The target is a DUF3263 domain-containing protein from Rhodococcus.

Target sequence: MLTATPMEMIAFERRWYRLGGGPADAIRTEFGLPPAIFFRRLEDFLETDRPDTITPSEASEMLRVCRRRLWLDK

Starting nanobody, numbered sequentially along the chain: EVQLVESGGGLVQPGGSLTLSCAASGSTISSYALAWYRQAPGKKRELVAGINSRRRLYYMDSVKGRFTISRDNAKNSVYLQMNSLRAEDTAVYYCAAYEPGGIEPSYWGQGTLVTVSS

Predicted structure:
């Protein structure tokens, strides 16, 4: 499977961040990644290369979820 | 099942300090991630600080350097030391616990009110 793009990861997490972030099993199934790797990559992208199509408010909420999931290590 | 009871809230002046305590009963909390949340009137409840079972720490940006979360597994308790308090820290503070594997808290305390006012 090709490596998922940051926009694919954002599109996935747009469906989930209000619910606490994507479930670990869904992340593994759709991206082939452990949750820790997924959320670290998403965090890095949102902090450095946030696309114009994402509002600052939505980006802030997604970052909050990434940081919490990384802290939970889940 | 776990019951959580907070204490230590009160009225304090800006720049002051408070220590919140949360006593757990029903089960030992050593394998749980523990957190303090707060909710001000008209605002969403927000995660303030967390300490997981391996003692990794989380703090929201606005409290970093001012608040310290700690746990005492022998006393089945979690604490929040709050220093340099500001009016915007006024809220009901809730103790919360995540079951192993959980991504949302399974258990909540009743809350304790912290008011920071002149």
């Amino acid at each position: 499977m090709l490596t998922a793009t940051p926009m694919e990861m954002i599109a996935f997490e747009r469906r989930w961040y209000r619910l606490g972030g994507g479930p670990a099993d869904a992340i593994r199934t759709e991206f082939g990644l452990p949750p820790a790797i997924f959320f670290r990559r998403l965090e890095d992208f949102l902090e450095t290369d946030r696309p114009d199509t994402i509002t600052p408010s939505e980006a802030s909420e997604m970052l909050r979820v990434c940081r919490r999931r990384l802290w939970l290590d889940k | 099942e776990v019951q959580l009871v907070e204490s230590g809230g009160g009225l304090v002046q800006p720049g002051g300090s408070l220590t919140l305590s949360c006593a757990a009963s029903g089960s030992t909390i050593s394998s749980y991630a523990l957190a303090w949340y707060r909710q001000a009137p008209g605002k969403k409840r927000e995660l303030v600080a967390g300490i997981n079972s391996r003692r990794r720490l989380y703090y929201m940006d606005s409290v970093k350097g001012r608040f310290t979360i700690s746990r005492d597994n022998a006393k089945n308790s979690v604490y929040l030391q709050m220093n340099s308090l500001r009016a915007e820290d006024t809220a009901v503070y809730y103790c919360a616990a995540y079951e192993p594997g959980g991504i949302e808290p399974s258990y909540w305390g009743q809350g304790t009110l912290v008011t920071v006012s002149s």

All structures and outcomes here are computed predictions, and no binding has been measured.

## Variant 1: Y98D and G102L

With Y98D and G102L in CDR3, predicted affinity decreases relative to the starting design. Binder Y98 lies against target W71 and L72, while G102 only grazes the target. The variant cannot be placed reliably. Trading an aromatic ring for a charge beside nonpolar residues is plausibly costly, though L102 may contribute. The start remains the working design.

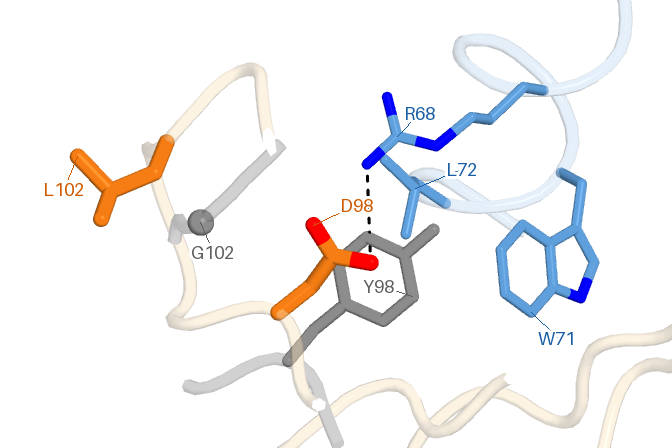
Y98D and G102L, with old side chains in gray, new ones in orange, and target R68, W71 and L72 in blue. The close-ups each come from a single predicted structure, whose polar contacts are dashed; some don't hold up in repeat predictions, and the text doesn't count them.

## Variant 2: N52W

For N52W, the predicted result is a large loss of binding relative to the working design. In CDR2, N52 rests against target W71 and hydrogen bonds to its backbone. Tryptophan yields no dependable complex, probably because it is too bulky and cannot reproduce that bond.

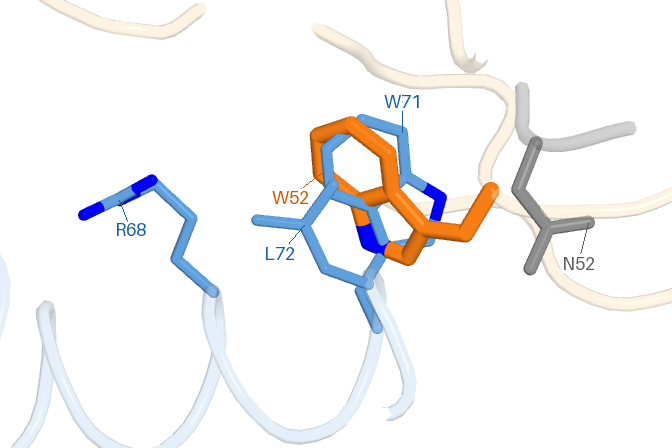
N52W laid onto the earlier pose, with target R68, W71 and L72.

## Variant 3: I51T

When it comes to I51T, modelled binding stays about where it was. Either side chain at this CDR2 position hardly reaches target W71, so there seems little to gain or lose. I51 stays.

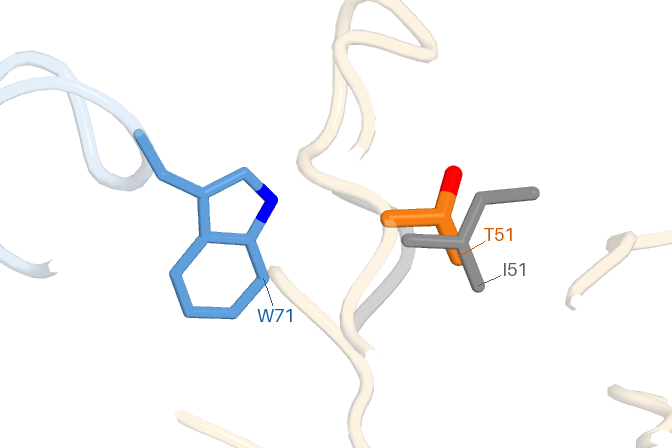
I51T with target W71.

## Variant 4: T28G and Y58L

After T28G and Y58L, the binder is predicted to bind tighter. Position 28 in CDR1 has no stable target contact either way. In CDR2, Y58 leans on target W71, whereas L58 also meets R67 and R68. The smaller, branched leucine may fit better against the nonpolar stems of those arginines, although the pairing leaves the credit uncertain. Both substitutions enter the working design.

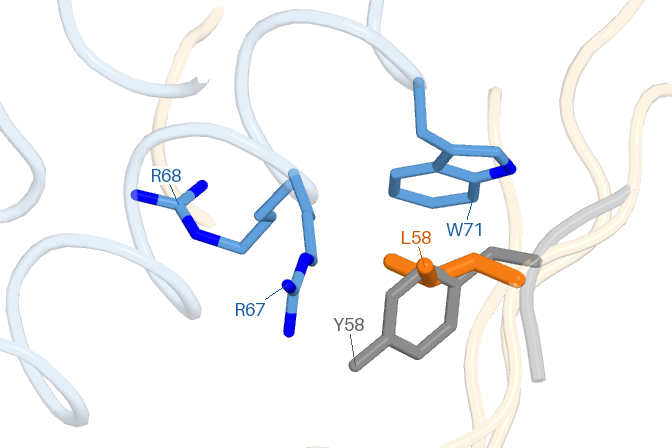
Y58L with target R67, R68 and W71.

## Variant 5: R56K and E104G

Predicted affinity for R56K with E104G stays about the same. K56 in CDR2 keeps the backbone hydrogen bond to target W71 and adds packing against it. E104 in CDR3 forms a salt bridge with target R68 in the starting design but only brushes it in the working design, which may be why glycine is tolerated. Neither is kept.

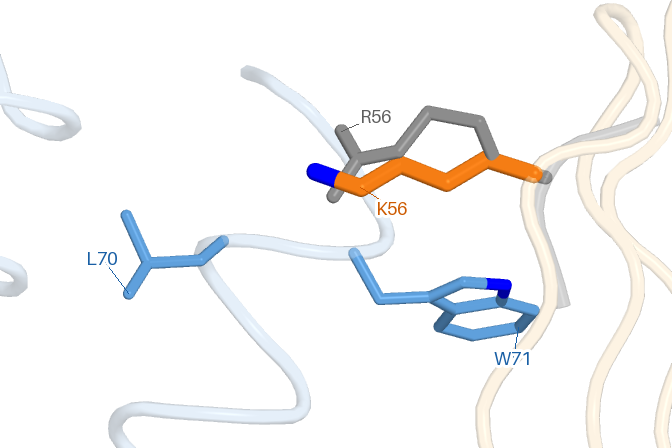
R56K with target L70 and W71.

## Variant 6: G28T and E99D

For G28T with E99D, the computed verdict is inconsequential. Neither CDR1 position 28 nor CDR3 position 99 engages the target consistently, before or after. The working design is unchanged.

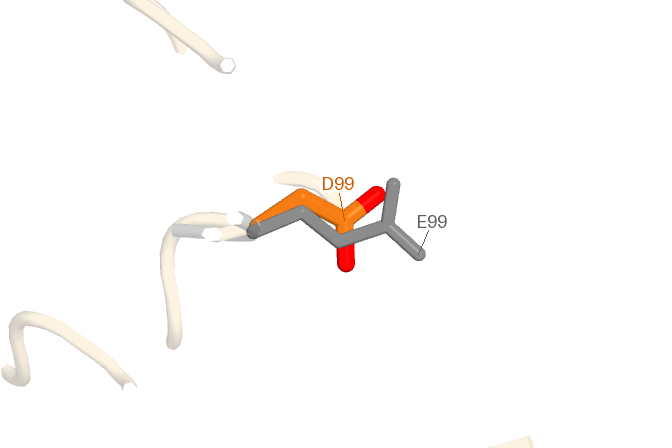
E99D, with no target residue close enough to draw.

## Variant 7: N52Y and L57W

Following N52Y and L57W in CDR2, predicted affinity falls far below that of the working design. N52 hydrogen bonds to the backbone of target W71, while L57 is peripheral, and the variant has no reliable binding mode. The result echoes N52W, suggesting that large rings do not fit at 52, though W57 could add to the damage.

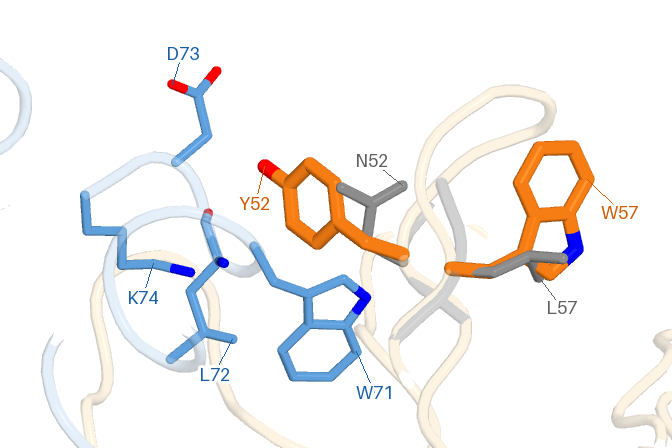
N52Y and L57W laid onto the earlier pose, with target W71, L72, D73 and K74.

## Variant 8: A33L

The modelled result for A33L is a large loss of binding. A33 in CDR1 sits against target W71. Leucine reaches L72 as well, but binder I103 loses its packing against target R69. The extra bulk probably pushes the surfaces out of register, so a contact gained locally costs one elsewhere.

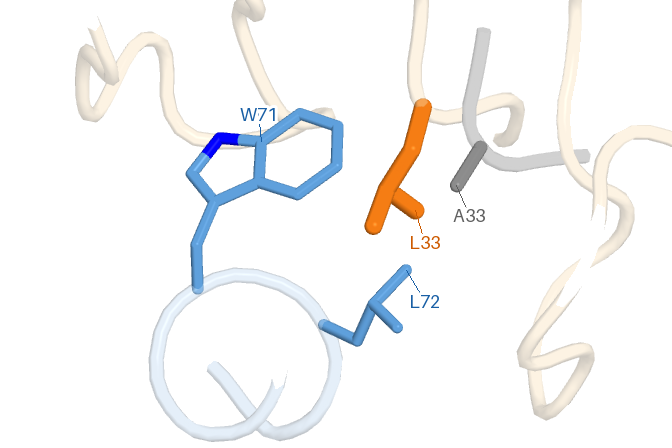
A33L with target W71 and L72.

## Variant 9: L34V

With L34V, predicted binding holds roughly steady. This CDR1 residue has only marginal contact with target W71 in either form, and the substitution preserves its hydrophobic character. L34 stays.

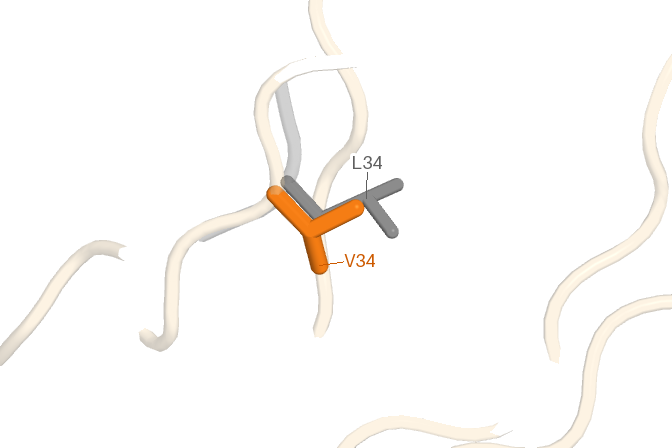
L34V, with no target residue near enough to show.

## Variant 10: E99Y and G101W

After E99Y and G101W in CDR3, the binder is expected to bind much as before. Position 99 still makes no lasting contact, and W101 merely skims target K74, as glycine does. Binder P100 gains a backbone hydrogen bond to K74, without evident benefit. Neither substitution is carried forward.

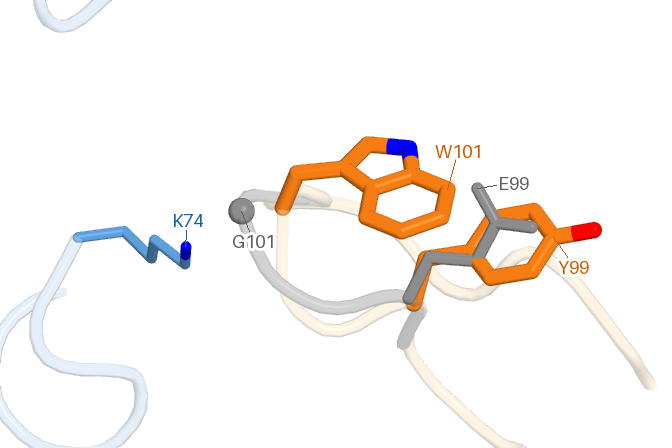
E99Y and G101W with target K74.

## Variant 11: G102S and E104I

Predicted affinity for G102S with E104I goes up. In CDR3, G102 lightly touches target L72 and K74, and S102 only L72. Position 104 stays at the fringe of target L19, G20 and R68. These contacts do not explain the gain, and neither substitution is tested alone. Both join the working design.

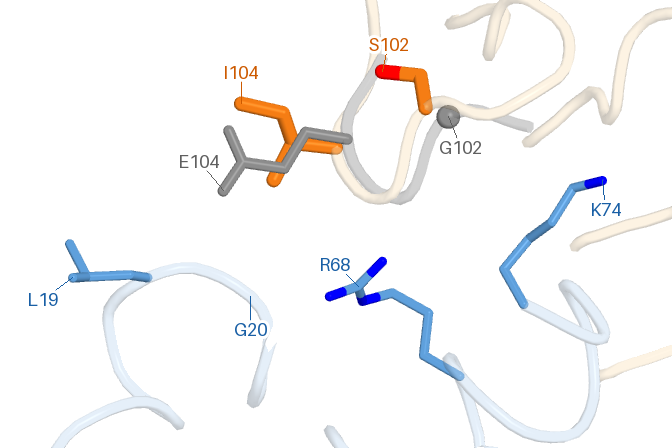
E104I and G102S with target L19, G20, R68 and K74.

## Variant 12: G50R and I103T

For G50R with I103T, the computed verdict is strongly detrimental. G50 in CDR2 just reaches target W71, while I103 in CDR3 makes a backbone hydrogen bond to target R68 and lies against R69. No trustworthy complex emerges for the variant. Arginine may crowd an already positive patch, and threonine offers less nonpolar surface, so either could be responsible.

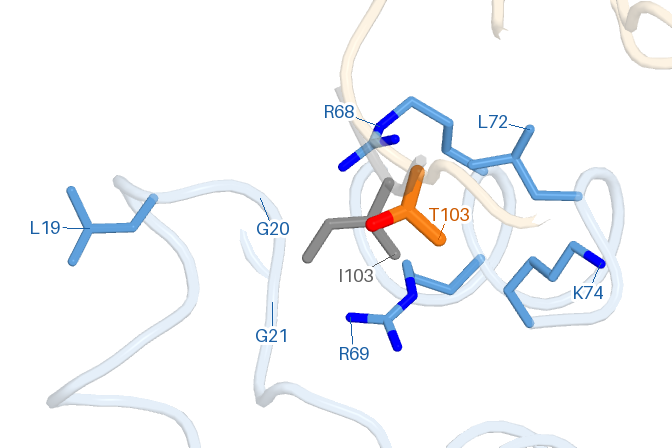
I103T laid onto the earlier pose, with target residues including R68, R69 and L72.

## Variant 13: G50W

Following G50W, predicted affinity decreases sharply. Glycine's contact with target W71 is minimal, yet tryptophan leaves the binder without a convincing placement. Position 50 probably matters for the room it leaves.

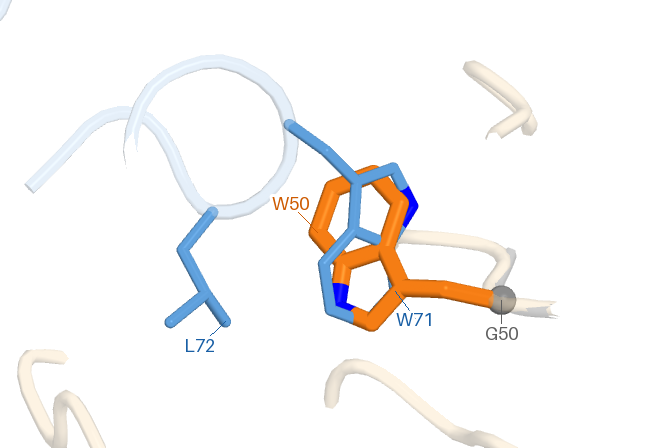
G50W laid onto the earlier pose, with target W71 and L72.

## Variant 14: A33P and L58Y

For A33P with L58Y, the result is a large predicted loss. A33 and L58 both contact target W71, with L58 also meeting R67 and R68, and the variant cannot be positioned with confidence. Since the starting design accommodates Y58, proline is the likelier culprit, perhaps by distorting CDR1, but it is not isolated here.

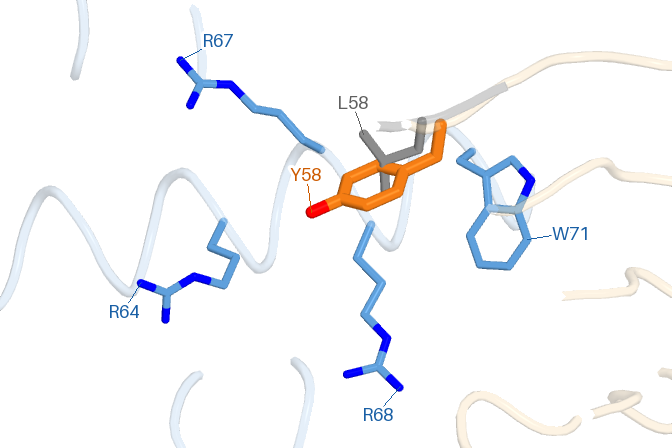
L58Y with target R64, R67, R68 and W71.

## Variant 15: G28T

When it comes to G28T alone, modelled binding gets better. Position 28 still has no stable target contact, but binder N52 gains a hydrogen bond to the backbone of target K74, and binder R56 now rests against K74. Threonine may act indirectly by restricting CDR1. Any such effect seems to depend on context, since G28T is neutral alongside E99D in an earlier background. The working design takes T28 back.

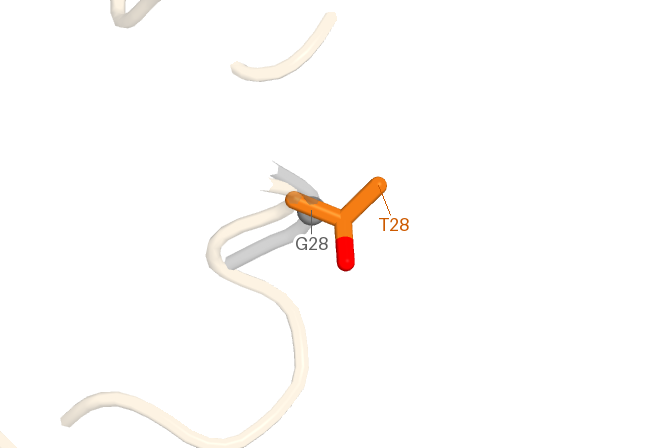
G28T, with no target residue within drawing range.

## Variant 16: S31T and R56K

After S31T and R56K, the binder is predicted to bind more loosely. Position 31 in CDR1 stays off the interface. K56 retains the backbone hydrogen bond to target W71, but its packing shifts from K74 to W71, and binder N52 loses its bond to K74. A salt bridge gained between binder R54 and target D73 apparently fails to compensate.

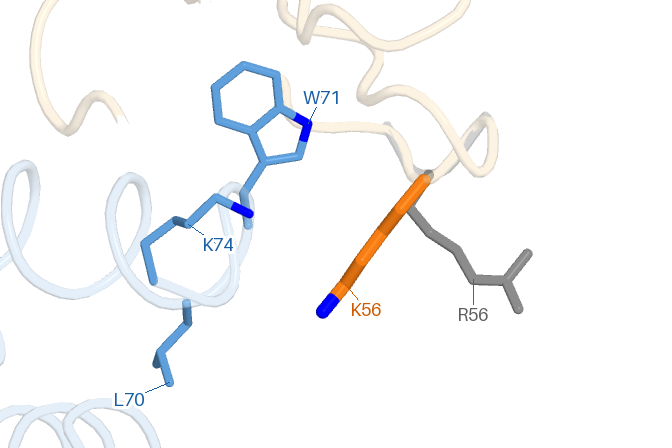
R56K with target L70, W71 and K74.

## Variant 17: A33S and R54N

Predicted affinity for A33S with R54N goes down. S33 still sits against target W71, but the shorter N54 in CDR2 gives up arginine's contact with target K74, and binder N52 loses its K74 bond too. A weaker hold on K74 could explain this, as could a polar hydroxyl beside W71.

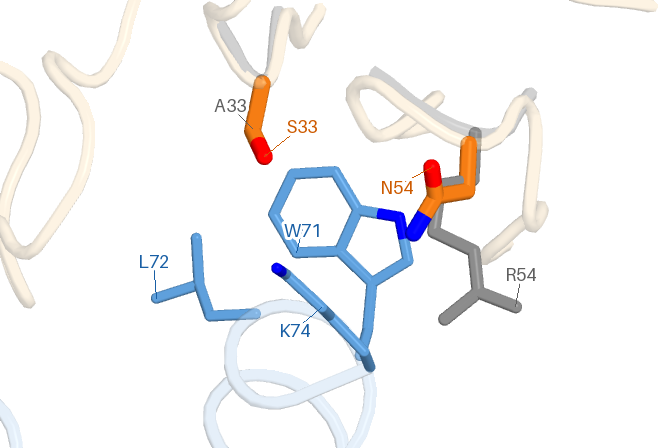
A33S and R54N with target W71, L72 and K74.

## Variant 18: L34F and S102E

For L34F with S102E, the computed verdict is severely detrimental. Position 34 still only brushes target W71, and 102 target L72, yet binder N52 and R56 both lose contact with target K74. A bulky ring at 34 or a new charge at 102 might shift the loops, but their effects cannot be separated.

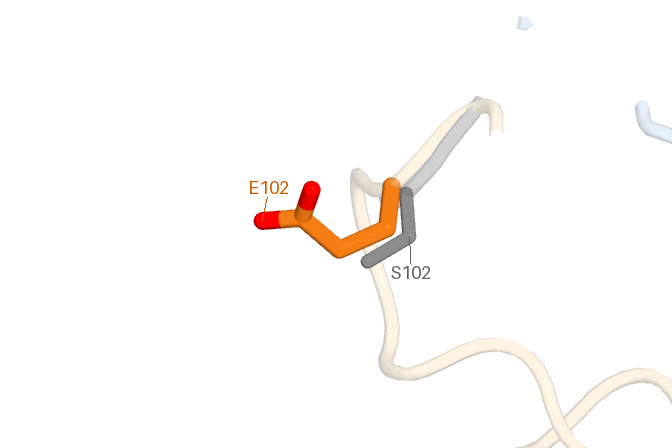
S102E, with no target residue close enough to appear.

## Variant 19: R56K

With R56K alone, predicted affinity decreases against the working design. Lysine again keeps the backbone bond and packs against target W71 instead of K74, while binder N52 loses its K74 bond. R56K thus does harm without S31T. Arginine's longer, flatter side chain seems useful once it engages K74, which would fit the neutral result in variant 5, where that contact is not there to lose.

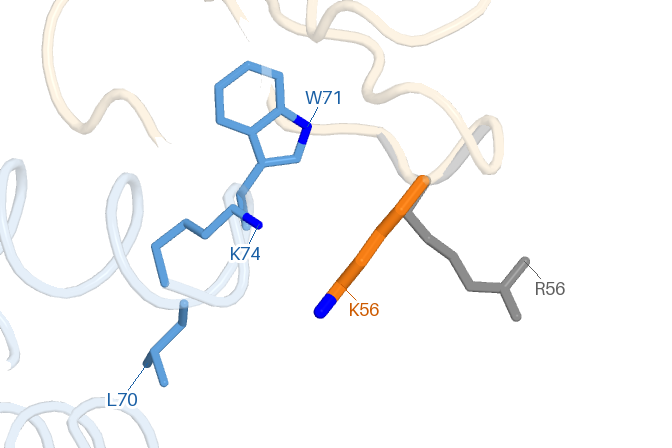
R56K with target L70, W71 and K74.

## The final design

The best design is variant 15, which differs from the start by Y58L, G102S and E104I. It is predicted to bind far better than the start, with a confidently modelled interface.

Final sequence: EVQLVESGGGLVQPGGSLTLSCAASGSTISSYALAWYRQAPGKKRELVAGINSRRRLLYMDSVKGRFTISRDNAKNSVYLQMNSLRAEDTAVYYCAAYEPGSIIPSYWGQGTLVTVSS

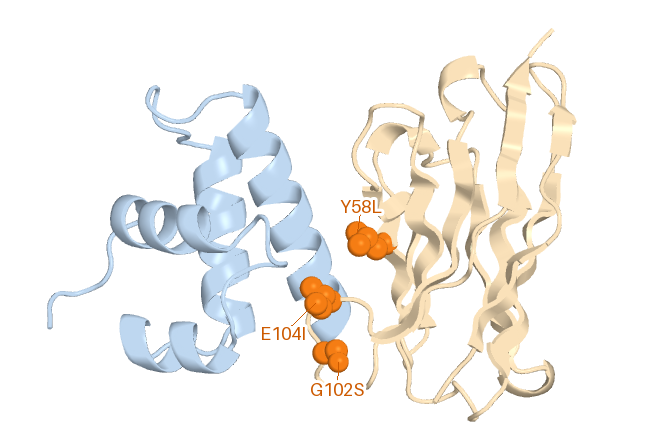
The final complex, with the target in pale blue, the binder in pale orange and side chains that differ from the start as orange spheres.

## What this target wants

The predictions favor a binder that surrounds target W71 without crowding it. That means alanine at 33, glycine at 50, an aromatic Y98 against target W71 and L72, and a compact N52 that hydrogen bonds to the target backbone at W71 and K74.

Along the target's R67 to R69 stretch, they favor aliphatic packing from binder L58, I103 and framework L47, with I103 adding a backbone hydrogen bond. Near target K74, they favor arginines at binder positions 54 and 56. Binder T28 and the S102 and I104 pair are also preferred, though direct contacts do not explain why.

The clearest things to avoid are added bulk at 33, 50 or 52, and lysine at 56 once target K74 is engaged. Y98D, I103T, A33P, R54N, L34F and S102E also deserve caution, although each appears only as half of an unfavorable pair.